# Changing a nanobody against a TrmH family RNA methyltransferase

A lone tryptophan marks this site on the target, a bacterial TrmH family RNA methyltransferase. It sits at the end of a helix, just before a strand of alternating charged and largely nonpolar residues. Every structure and binding outcome here is computed rather than measured.

Target sequence: MREERRKKIEEIYKKRDKNIIVVLEDIKDKHNAGATLRSCDALGILYVYFIFNKLETTYLPAELISSSVGSSKWLEYKIFDAKNFSNPTIACIEELKQNNFKIISSVIDENAIKLPDFKWPEKSALFLGNEAYGLSEEVLKLADYKLYIPMYGMVQSLNVAVAAGIFLYDYVAKKRFFNH

Starting nanobody: QVQLQESGGGLVQAGGSLRLSCAASGSTSNILYMGWYRQAPGKEREFVAGIFYNGVTLYADSVKGRFTISRDNAKNTVYLQMNSLKPEDTAVYYCAVSTEYYIRFGRIEPENVNYWGQGTQVTVSS

Co-folded model of the target and the binder:
């Protein structure tokens, strides 16, 4: 039983997409982070990075990882925080660029690239920003691409976890079903 | 460079208790995480419990409810209170420090630990 479960976990792990990293910059609400992690697991994403530019920002990924909800345990996490780095966002971006990832910012800006028109780079790091003020100026300045979800109703923004699900499904659809 | 000194191991009857201690010295200002890992003969080193700099704790499923990790920040010391001990808890227990962390399978895996102690033996007899 234990050996059979270990082999299943390793097989699922090998199938996860290692070419996308989801980066959560200063996501304050742990429920939004948790919902995003569940979407990552369900869609076969492996890597999630957290950026905490302020130590008083209120939750720890460890609480989400240790919860009885098992889906988040199958992801790999890296944490860039203000205890370890003078500028966690810059440290994260430098590591991603060293590993040849393109920095993709999710924005609310109709002058950015529309999600349906976007062709995902081979190695993509998708940045999702704070619920109130979005992504930092550092991310916006250093991003290779700025990307938005076109909206046709009265609202001008979506909950960050909902937006994450839409971005990630577009990635999976284009990479697995339509990217010949 | 961080150096780790464990203490508190020993021989105990099943159902008994032990308290492990680990003091960190050297370059301690960048410690993000301290934890306990164990290795039984013929097995790989496995995660037991860990505590992050802000007090959040992680536990292996096999020890939840029986073991408690705590930290004295003033002394850079981590403690593992082990209650309701079982013969299968018999192992060498290692203190661990990470100055960065990479979390996999709900824990910090041994390959992502930056510094190890020399270990302390815990033996639980039936």
């Amino acid at each position: 039983m234990r050996e059979e479960r270990r082999k299943k976990i390793e097989e699922i792990y090998k199938k996860r997409d290692k070419n996308i990293i989801v980066v959560l910059e200063d996501i304050k609400d742990k429920h939004n982070a948790g919902a995003t992690l569940r979407s990552c697991d369900a869609l076969g994403i492996l890597y999630v990075y957290f950026i905490f530019n302020k130590l008083e920002t209120t939750y720890l990924p460890a609480e989400l990882i240790s919860s009885s909800v098992g889906s988040s345990k199958w992801l790999e996490y890296k944490i860039f925080d203000a205890k370890n780095f003078s500028n966690p966002t810059i440290a994260c971006i430098e590591e991603l660029k060293q590993n040849n990832f393109k920095i993709i910012s999710s924005v609310i800006d109709e002058n950015a690239i529309k999600l349906p028109d976007f062709k995902w780079p081979e190695k993509s790091a998708l940045f999702l920003g704070n619920e109130a003020y979005g992504l930092s100026e550092e991310v916006l300045k250093l991003a290779d691409y700025k990307l938005y979800i076109p909206m046709y109703g009265m609202v001008q923004s979506l909950n960050v976890a909902v937006a994450a699900g839409i971005f990630l499904y577009d990635y999976v659809a284009k990479k697995r079903f339509f990217n010949h | 460079q961080v150096q780790l000194q464990e203490s508190g191991g020993g021989l105990v009857q099943a159902g008994g208790s032990l308290r492990l201690s680990c003091a960190a010295s050297g370059s301690t200002s960048n410690i993000l995480y301290m934890g306990w890992y164990r290795q039984a003969p013929g097995k790989e080193r496995e995660f037991v419990a860990g505590i992050f700099y802000n007090g959040v704790t992680l536990y292996a499923d096999s020890v939840k409810g029986r073991f408690t990790i705590s930290r004295d920040n003033a002394k850079n010391t981590v403690y593992l209170q082990m209650n309701s001990l079982k013969p299968e808890d018999t192992a060498v227990y290692y203190c661990a420090v990470s100055t960065e962390y990479y979390i996999r399978f709900g824990r910090i895996e041994p390959e992502n630990v930056n510094y190890w102690g020399q270990g302390t033996q815990v033996t639980v007899s039936s």

Numbering runs sequentially along each chain, without an antibody scheme. The nanobody's third binding loop, CDR3, follows the target's strand and reaches that tryptophan, Trp74. CDR2 lies mainly over target residues 60 to 63, and CDR1 meets target Lys83 and Asn84. Each round is compared with the working design, the best nanobody so far.

## Round 1: tryptophan in place of Tyr53, tyrosine in place of Ile103

In the Trp53/Tyr103 variant, predicted binding is about as strong as in the starting design, which stays. In CDR2, Trp53 still rests on target Lys83 but trades a hydrogen bond to Asp81 for contact with Leu55. In CDR3, Tyr103 keeps the backbone pairing with target Tyr77 and shifts from Ile65 to Pro61. Nanobody residues 52, 54 and 58 lose contacts, so gains and losses may cancel.

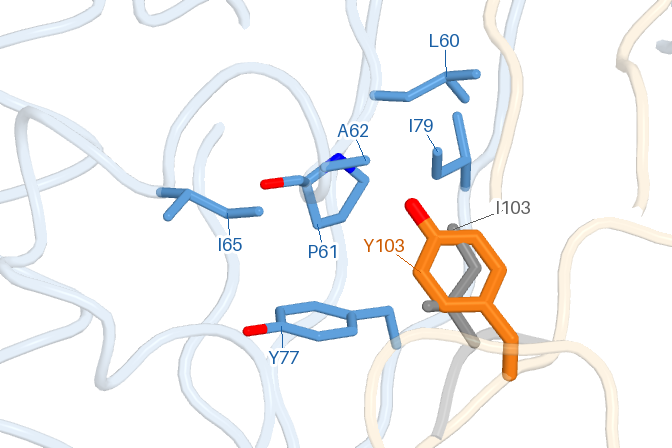
Tyrosine (orange) in place of Ile103 (gray), with target Pro61, Ile65 and Tyr77 (blue). Each close-up shows one of several predicted models, with close polar atoms joined by dashes; the discussion ignores those that don't recur across predictions.

## Round 2: threonine in place of Glu100, arginine in place of Tyr102, glycine in place of Phe105

With these CDR3 changes installed, the nanobody is predicted to be an inferior binder. Glu100 has no steady partner, but Tyr102 hydrogen-bonds to target Glu76, and Phe105 lies against target Tyr13 and Trp74. Losing both rings plausibly costs packing, although the variant cannot be placed reliably.

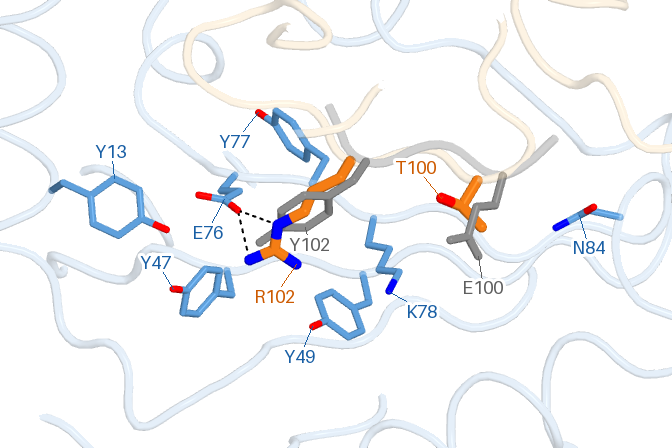
Arginine in place of Tyr102 and threonine in place of Glu100, with target Glu76, Lys78 and Asn84.

## Round 3: methionine in place of Tyr102

The computed outcome of Met102 for target engagement is essentially no change, and tyrosine stays. Methionine keeps contact with target Lys78 while giving up Tyr77 and Glu76, including the hydrogen bond. That bond therefore seems dispensable here.

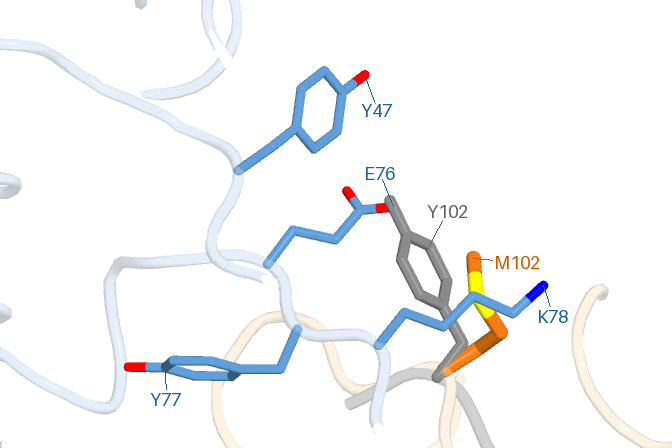
Methionine in place of Tyr102, with target Glu76, Tyr77 and Lys78.

## Round 4: glutamine in place of Leu32, valine in place of Phe52, asparagine in place of Tyr102

In this variant, modelled binding is far weaker than in the working design. Before the changes, Leu32 touches target Lys83 and Asn84, Phe52 meets target Ala62, and Tyr102 lies along the strand. Smaller or more polar replacements may loosen all three loops together, and no clear binding arrangement emerges.

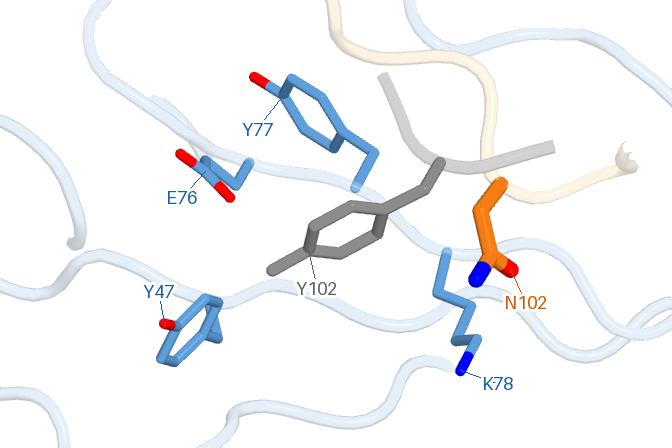
Asparagine in place of Tyr102, with target Glu76, Tyr77 and Lys78.

## Round 5: methionine in place of Phe52

With Met52 installed, the nanobody is expected to bind less well. The phenyl ring rests on target Ala62, whereas methionine's contacts are uncertain. Both side chains are nonpolar, which suggests that the ring's shape or rigidity matters.

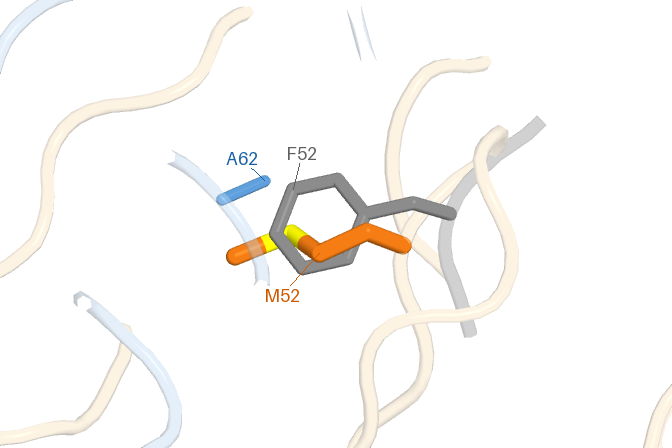
Methionine in place of Phe52, with target Ala62.

## Round 6: glutamine in place of Tyr53

The predicted outcome of Gln53 is a loss of binding strength. Tyrosine hydrogen-bonds to target Asp81 and leans on Lys83, while the variant has no dependable placement. Glutamine can also form hydrogen bonds, so the missing aromatic surface is the likelier cost.

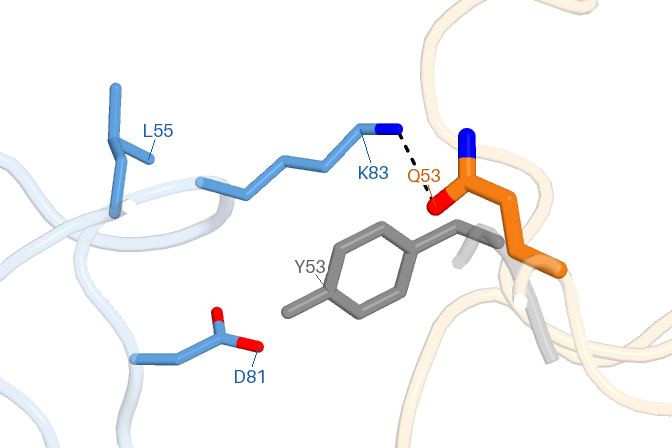
Glutamine in place of Tyr53, with target Leu55, Asp81 and Lys83.

## Round 7: alanine in place of Ser98

In the Ala98 variant, computed binding is stronger, and this becomes the working design. Neither side chain at this CDR3 position steadily touches the target, and nanobody residues 52, 54 and 58 lose contacts around target Leu60 and Ala62. The contacts do not explain the gain.

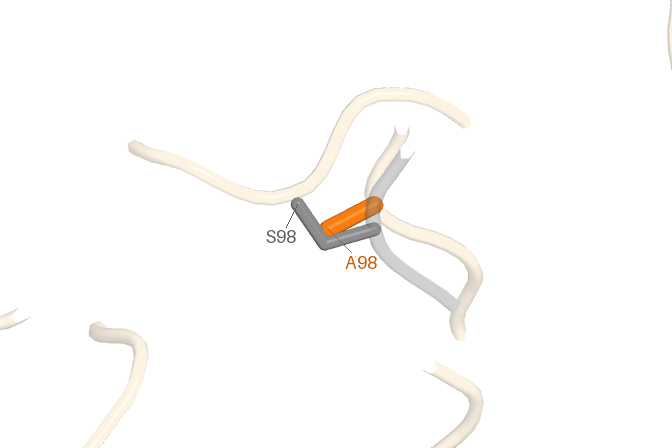
Alanine in place of Ser98, with no target residue near enough to draw.

## Round 8: valine in place of Leu32, tryptophan in place of Tyr53

With Val32 and Trp53 installed, the nanobody is predicted to be a superior binder, and both carry forward. The shorter valine keeps target Lys83 but loses Asn84. Tryptophan again exchanges the hydrogen bond to target Asp81 for contact with Leu55, and its broad ring may suit that leucine and the hydrocarbon stem of Lys83. Yet it brings no net gain among the different residues of round 1, so it cannot take sole credit.

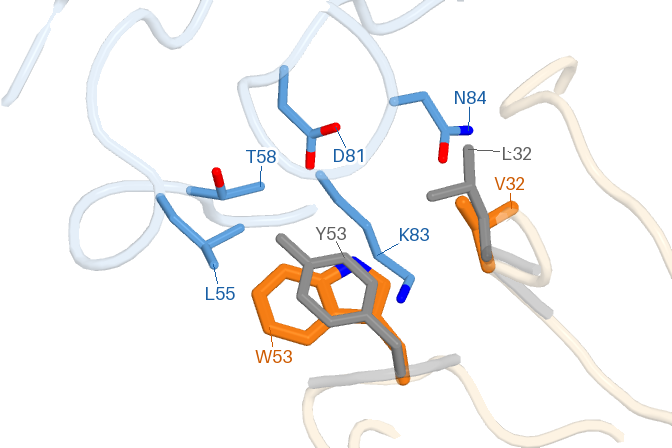
Tryptophan in place of Tyr53 and valine in place of Leu32, with target Leu55, Asp81, Lys83 and Asn84.

## Round 9: isoleucine in place of Thr28, threonine in place of Gly106, serine in place of Asn114

The modelled outcome of these changes is improved engagement, and all three join the working design. Positions 28 and 114 have no steady target contact before or after. Gly106 only grazes target Lys73, whereas threonine settles against Pro61, Ala62 and Lys73. Elsewhere, nanobody Asn54 gains a hydrogen bond to the backbone of target Thr58, nanobody Tyr102 gains one to target Lys78, and nanobody Phe105 leaves target Tyr13. Filling space at 106 is a plausible cause, though no variant isolates it.

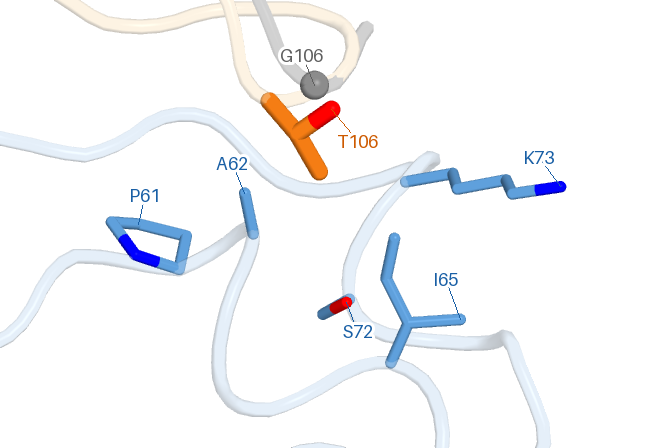
Threonine in place of Gly106, with target Pro61, Ala62 and Lys73.

## Round 10: asparagine in place of Val32, phenylalanine in place of Tyr101, leucine in place of Phe105

In this variant, predicted binding is much weaker than in the working design. Val32 now only brushes the target, but Tyr101 contacts target Leu60 and Ile79 and hydrogen-bonds to Asp81, while Phe105 rests on target Trp74. Losing the hydroxyl at 101 or the ring at 105 could matter, but the new contacts are unresolved.

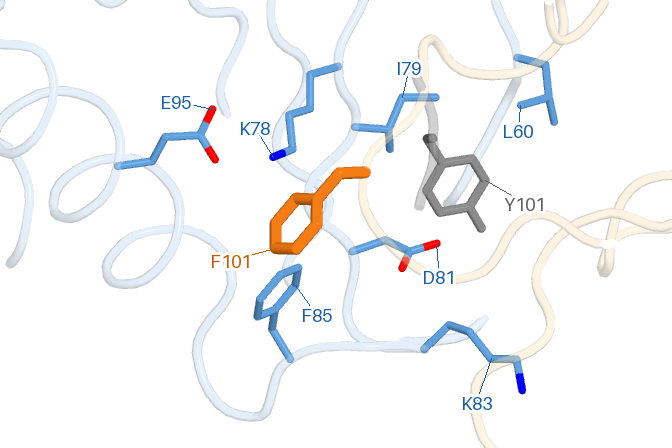
Phenylalanine in place of Tyr101, overlaid on the earlier design's pose, with target Leu60, Ile79 and Asp81.

## Round 11: tryptophan in place of Phe52, asparagine in place of Ile103, aspartate in place of Phe105

With these changes installed, the nanobody is expected to be a far poorer binder, with no settled position. In the working design, Phe52 meets target Leu60, Ile103 meets target Pro61 and Tyr77, and Phe105 meets target Trp74. These largely nonpolar partners probably cannot repay the cost of stripping water from an amide or a carboxylate.

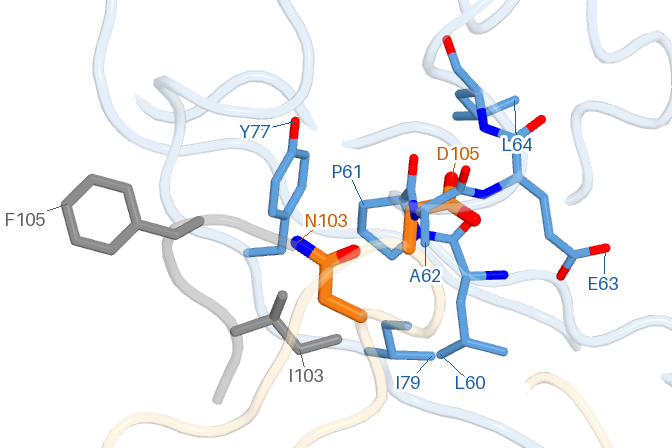
Asparagine in place of Ile103 and aspartate in place of Phe105, overlaid on the earlier pose, with target Leu60, Pro61 and Tyr77.

## Round 12: phenylalanine in place of Ile31, tyrosine in place of Phe52

The computed outcome of Phe31 and Tyr52 is a large loss in engagement. Ile31 in CDR1 only skims target Lys83, and Phe52 lies on target Leu60. Extra bulk at 31 or a hydroxyl at 52 may fit poorly, but the variant's structure is too uncertain to tell.

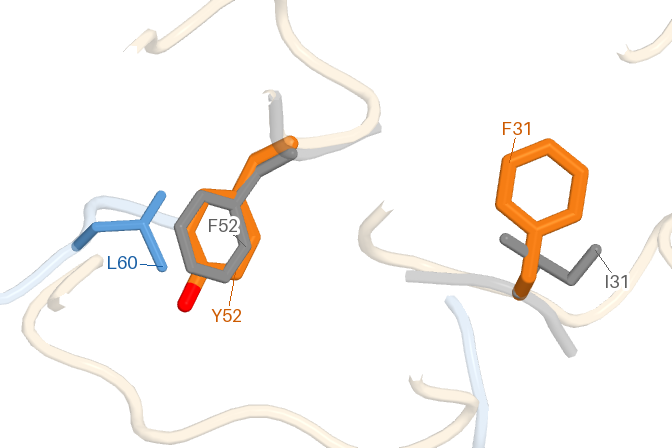
Phenylalanine in place of Ile31 and tyrosine in place of Phe52, overlaid on the earlier pose, with target Leu60.

## Round 13: glutamine in place of Arg104

In the Gln104 variant, modelled binding is far weaker. Arginine forms a salt bridge with target Glu76 and lies against Tyr13, whereas the variant finds no convincing fit. This single change isolates the position. Glutamine is shorter and neutral, so arginine's charge and reach are probably what count.

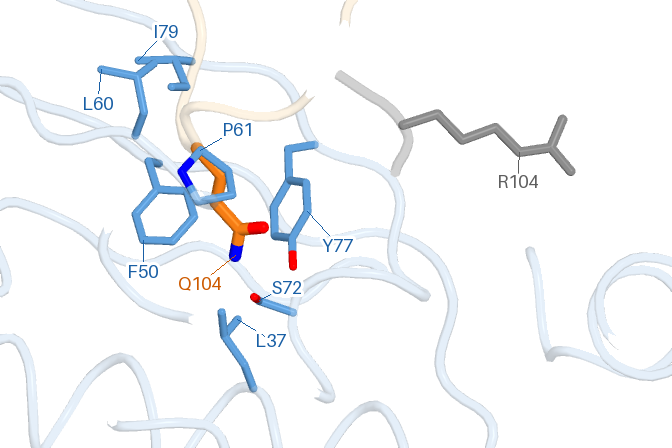
Glutamine in place of Arg104, overlaid on the earlier pose, with target Pro61, Ser72 and Tyr77.

## Round 14: phenylalanine in place of Val56, serine in place of Thr99, proline in place of Phe105

With these changes installed, the nanobody is predicted to bind much less well, and its placement is unclear. Val56 sits against target Leu60 and Glu63, where a ring might crowd. Thr99 bonds to target Asn84 through its backbone, which serine could preserve. Proline removes the aromatic partner of target Trp74 and may distort CDR3.

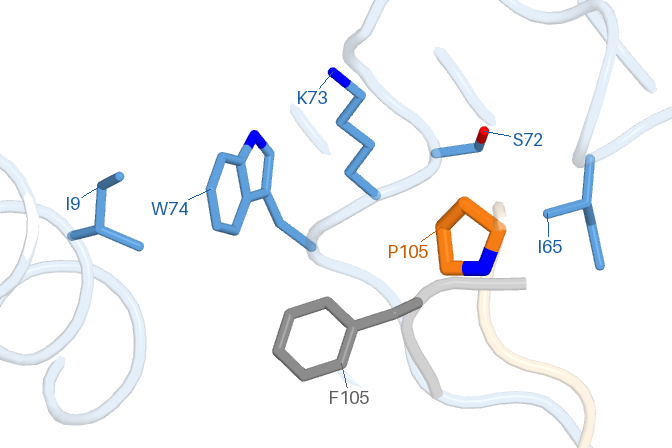
Proline in place of Phe105, with target Ile65, Lys73 and Trp74.

## Round 15: methionine in place of Tyr101, glutamate in place of Tyr102

The expected outcome of Met101 and Glu102 is a steep loss in binding, with no reliable structure. The tyrosines hydrogen-bond to target Asp81 and Lys78, respectively, and cover part of the strand. Glutamate could in principle pair with that lysine, but any such attraction apparently fails to make up for both rings.

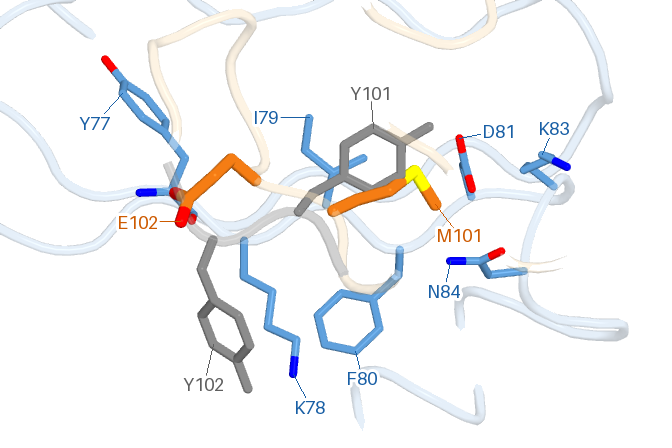
Methionine in place of Tyr101 and glutamate in place of Tyr102, overlaid on the earlier pose, with target Lys78, Ile79 and Asp81.

## Round 16: threonine in place of Val56, valine in place of Ile103

In the Thr56/Val103 variant, computed binding is far weaker. Threonine puts a hydroxyl on a side chain that meets target Leu60 and Glu63, and valine shortens one that meets target Pro61 and Tyr77. The new contacts are unknown, but so large a response to modest changes suggests a close fit at one or both positions.

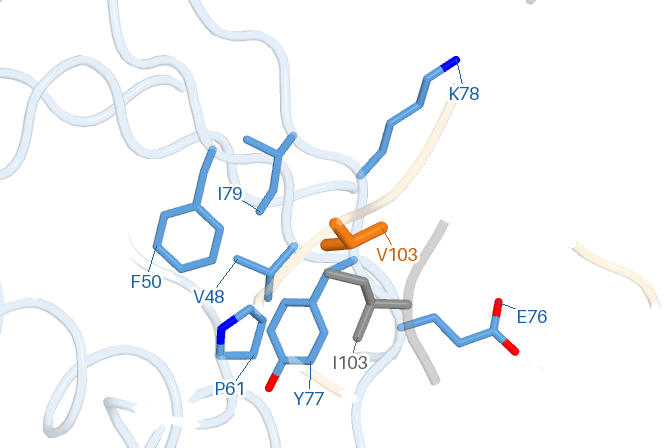
Valine in place of Ile103, overlaid on the earlier pose, with target Pro61, Tyr77 and Ile79.

## The resulting design and the target's preferences

The best design overall comes from round 9 and is predicted to bind far better than the start. It carries Ile28, Val32, Trp53, Ala98, Thr106 and Ser114.

Final nanobody: QVQLQESGGGLVQAGGSLRLSCAASGSISNIVYMGWYRQAPGKEREFVAGIFWNGVTLYADSVKGRFTISRDNAKNTVYLQMNSLKPEDTAVYYCAVATEYYIRFTRIEPENVSYWGQGTQVTVSS

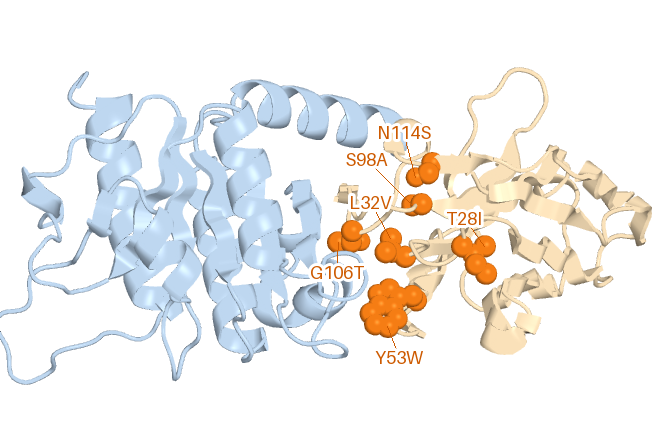
The final complex, with the target pale blue, the nanobody pale orange and side chains that differ from the start as orange spheres.

The predictions favor a CDR3 that pairs with the target's strand, joining the backbones of nanobody Tyr101 and Ile103 to target Ile79 and Tyr77. The clearest side-chain preference is a long, positive residue at 104, opposite target Glu76. Evidence from combined changes also supports tyrosine at 101, substantial nonpolar bulk at 103, an aromatic ring at 105 against target Trp74, and threonine at 106. Position 102 tolerates methionine in the starting design, and alanine is preferred to serine at 98 despite making no steady contact.

In CDR2, the predictions favor phenylalanine at 52, an aromatic residue at 53 and, less certainly, valine at 56. They argue against neutralizing Arg104, trading the CDR2 rings for flexible chains, or putting polar groups where the nanobody covers the target's nonpolar surface.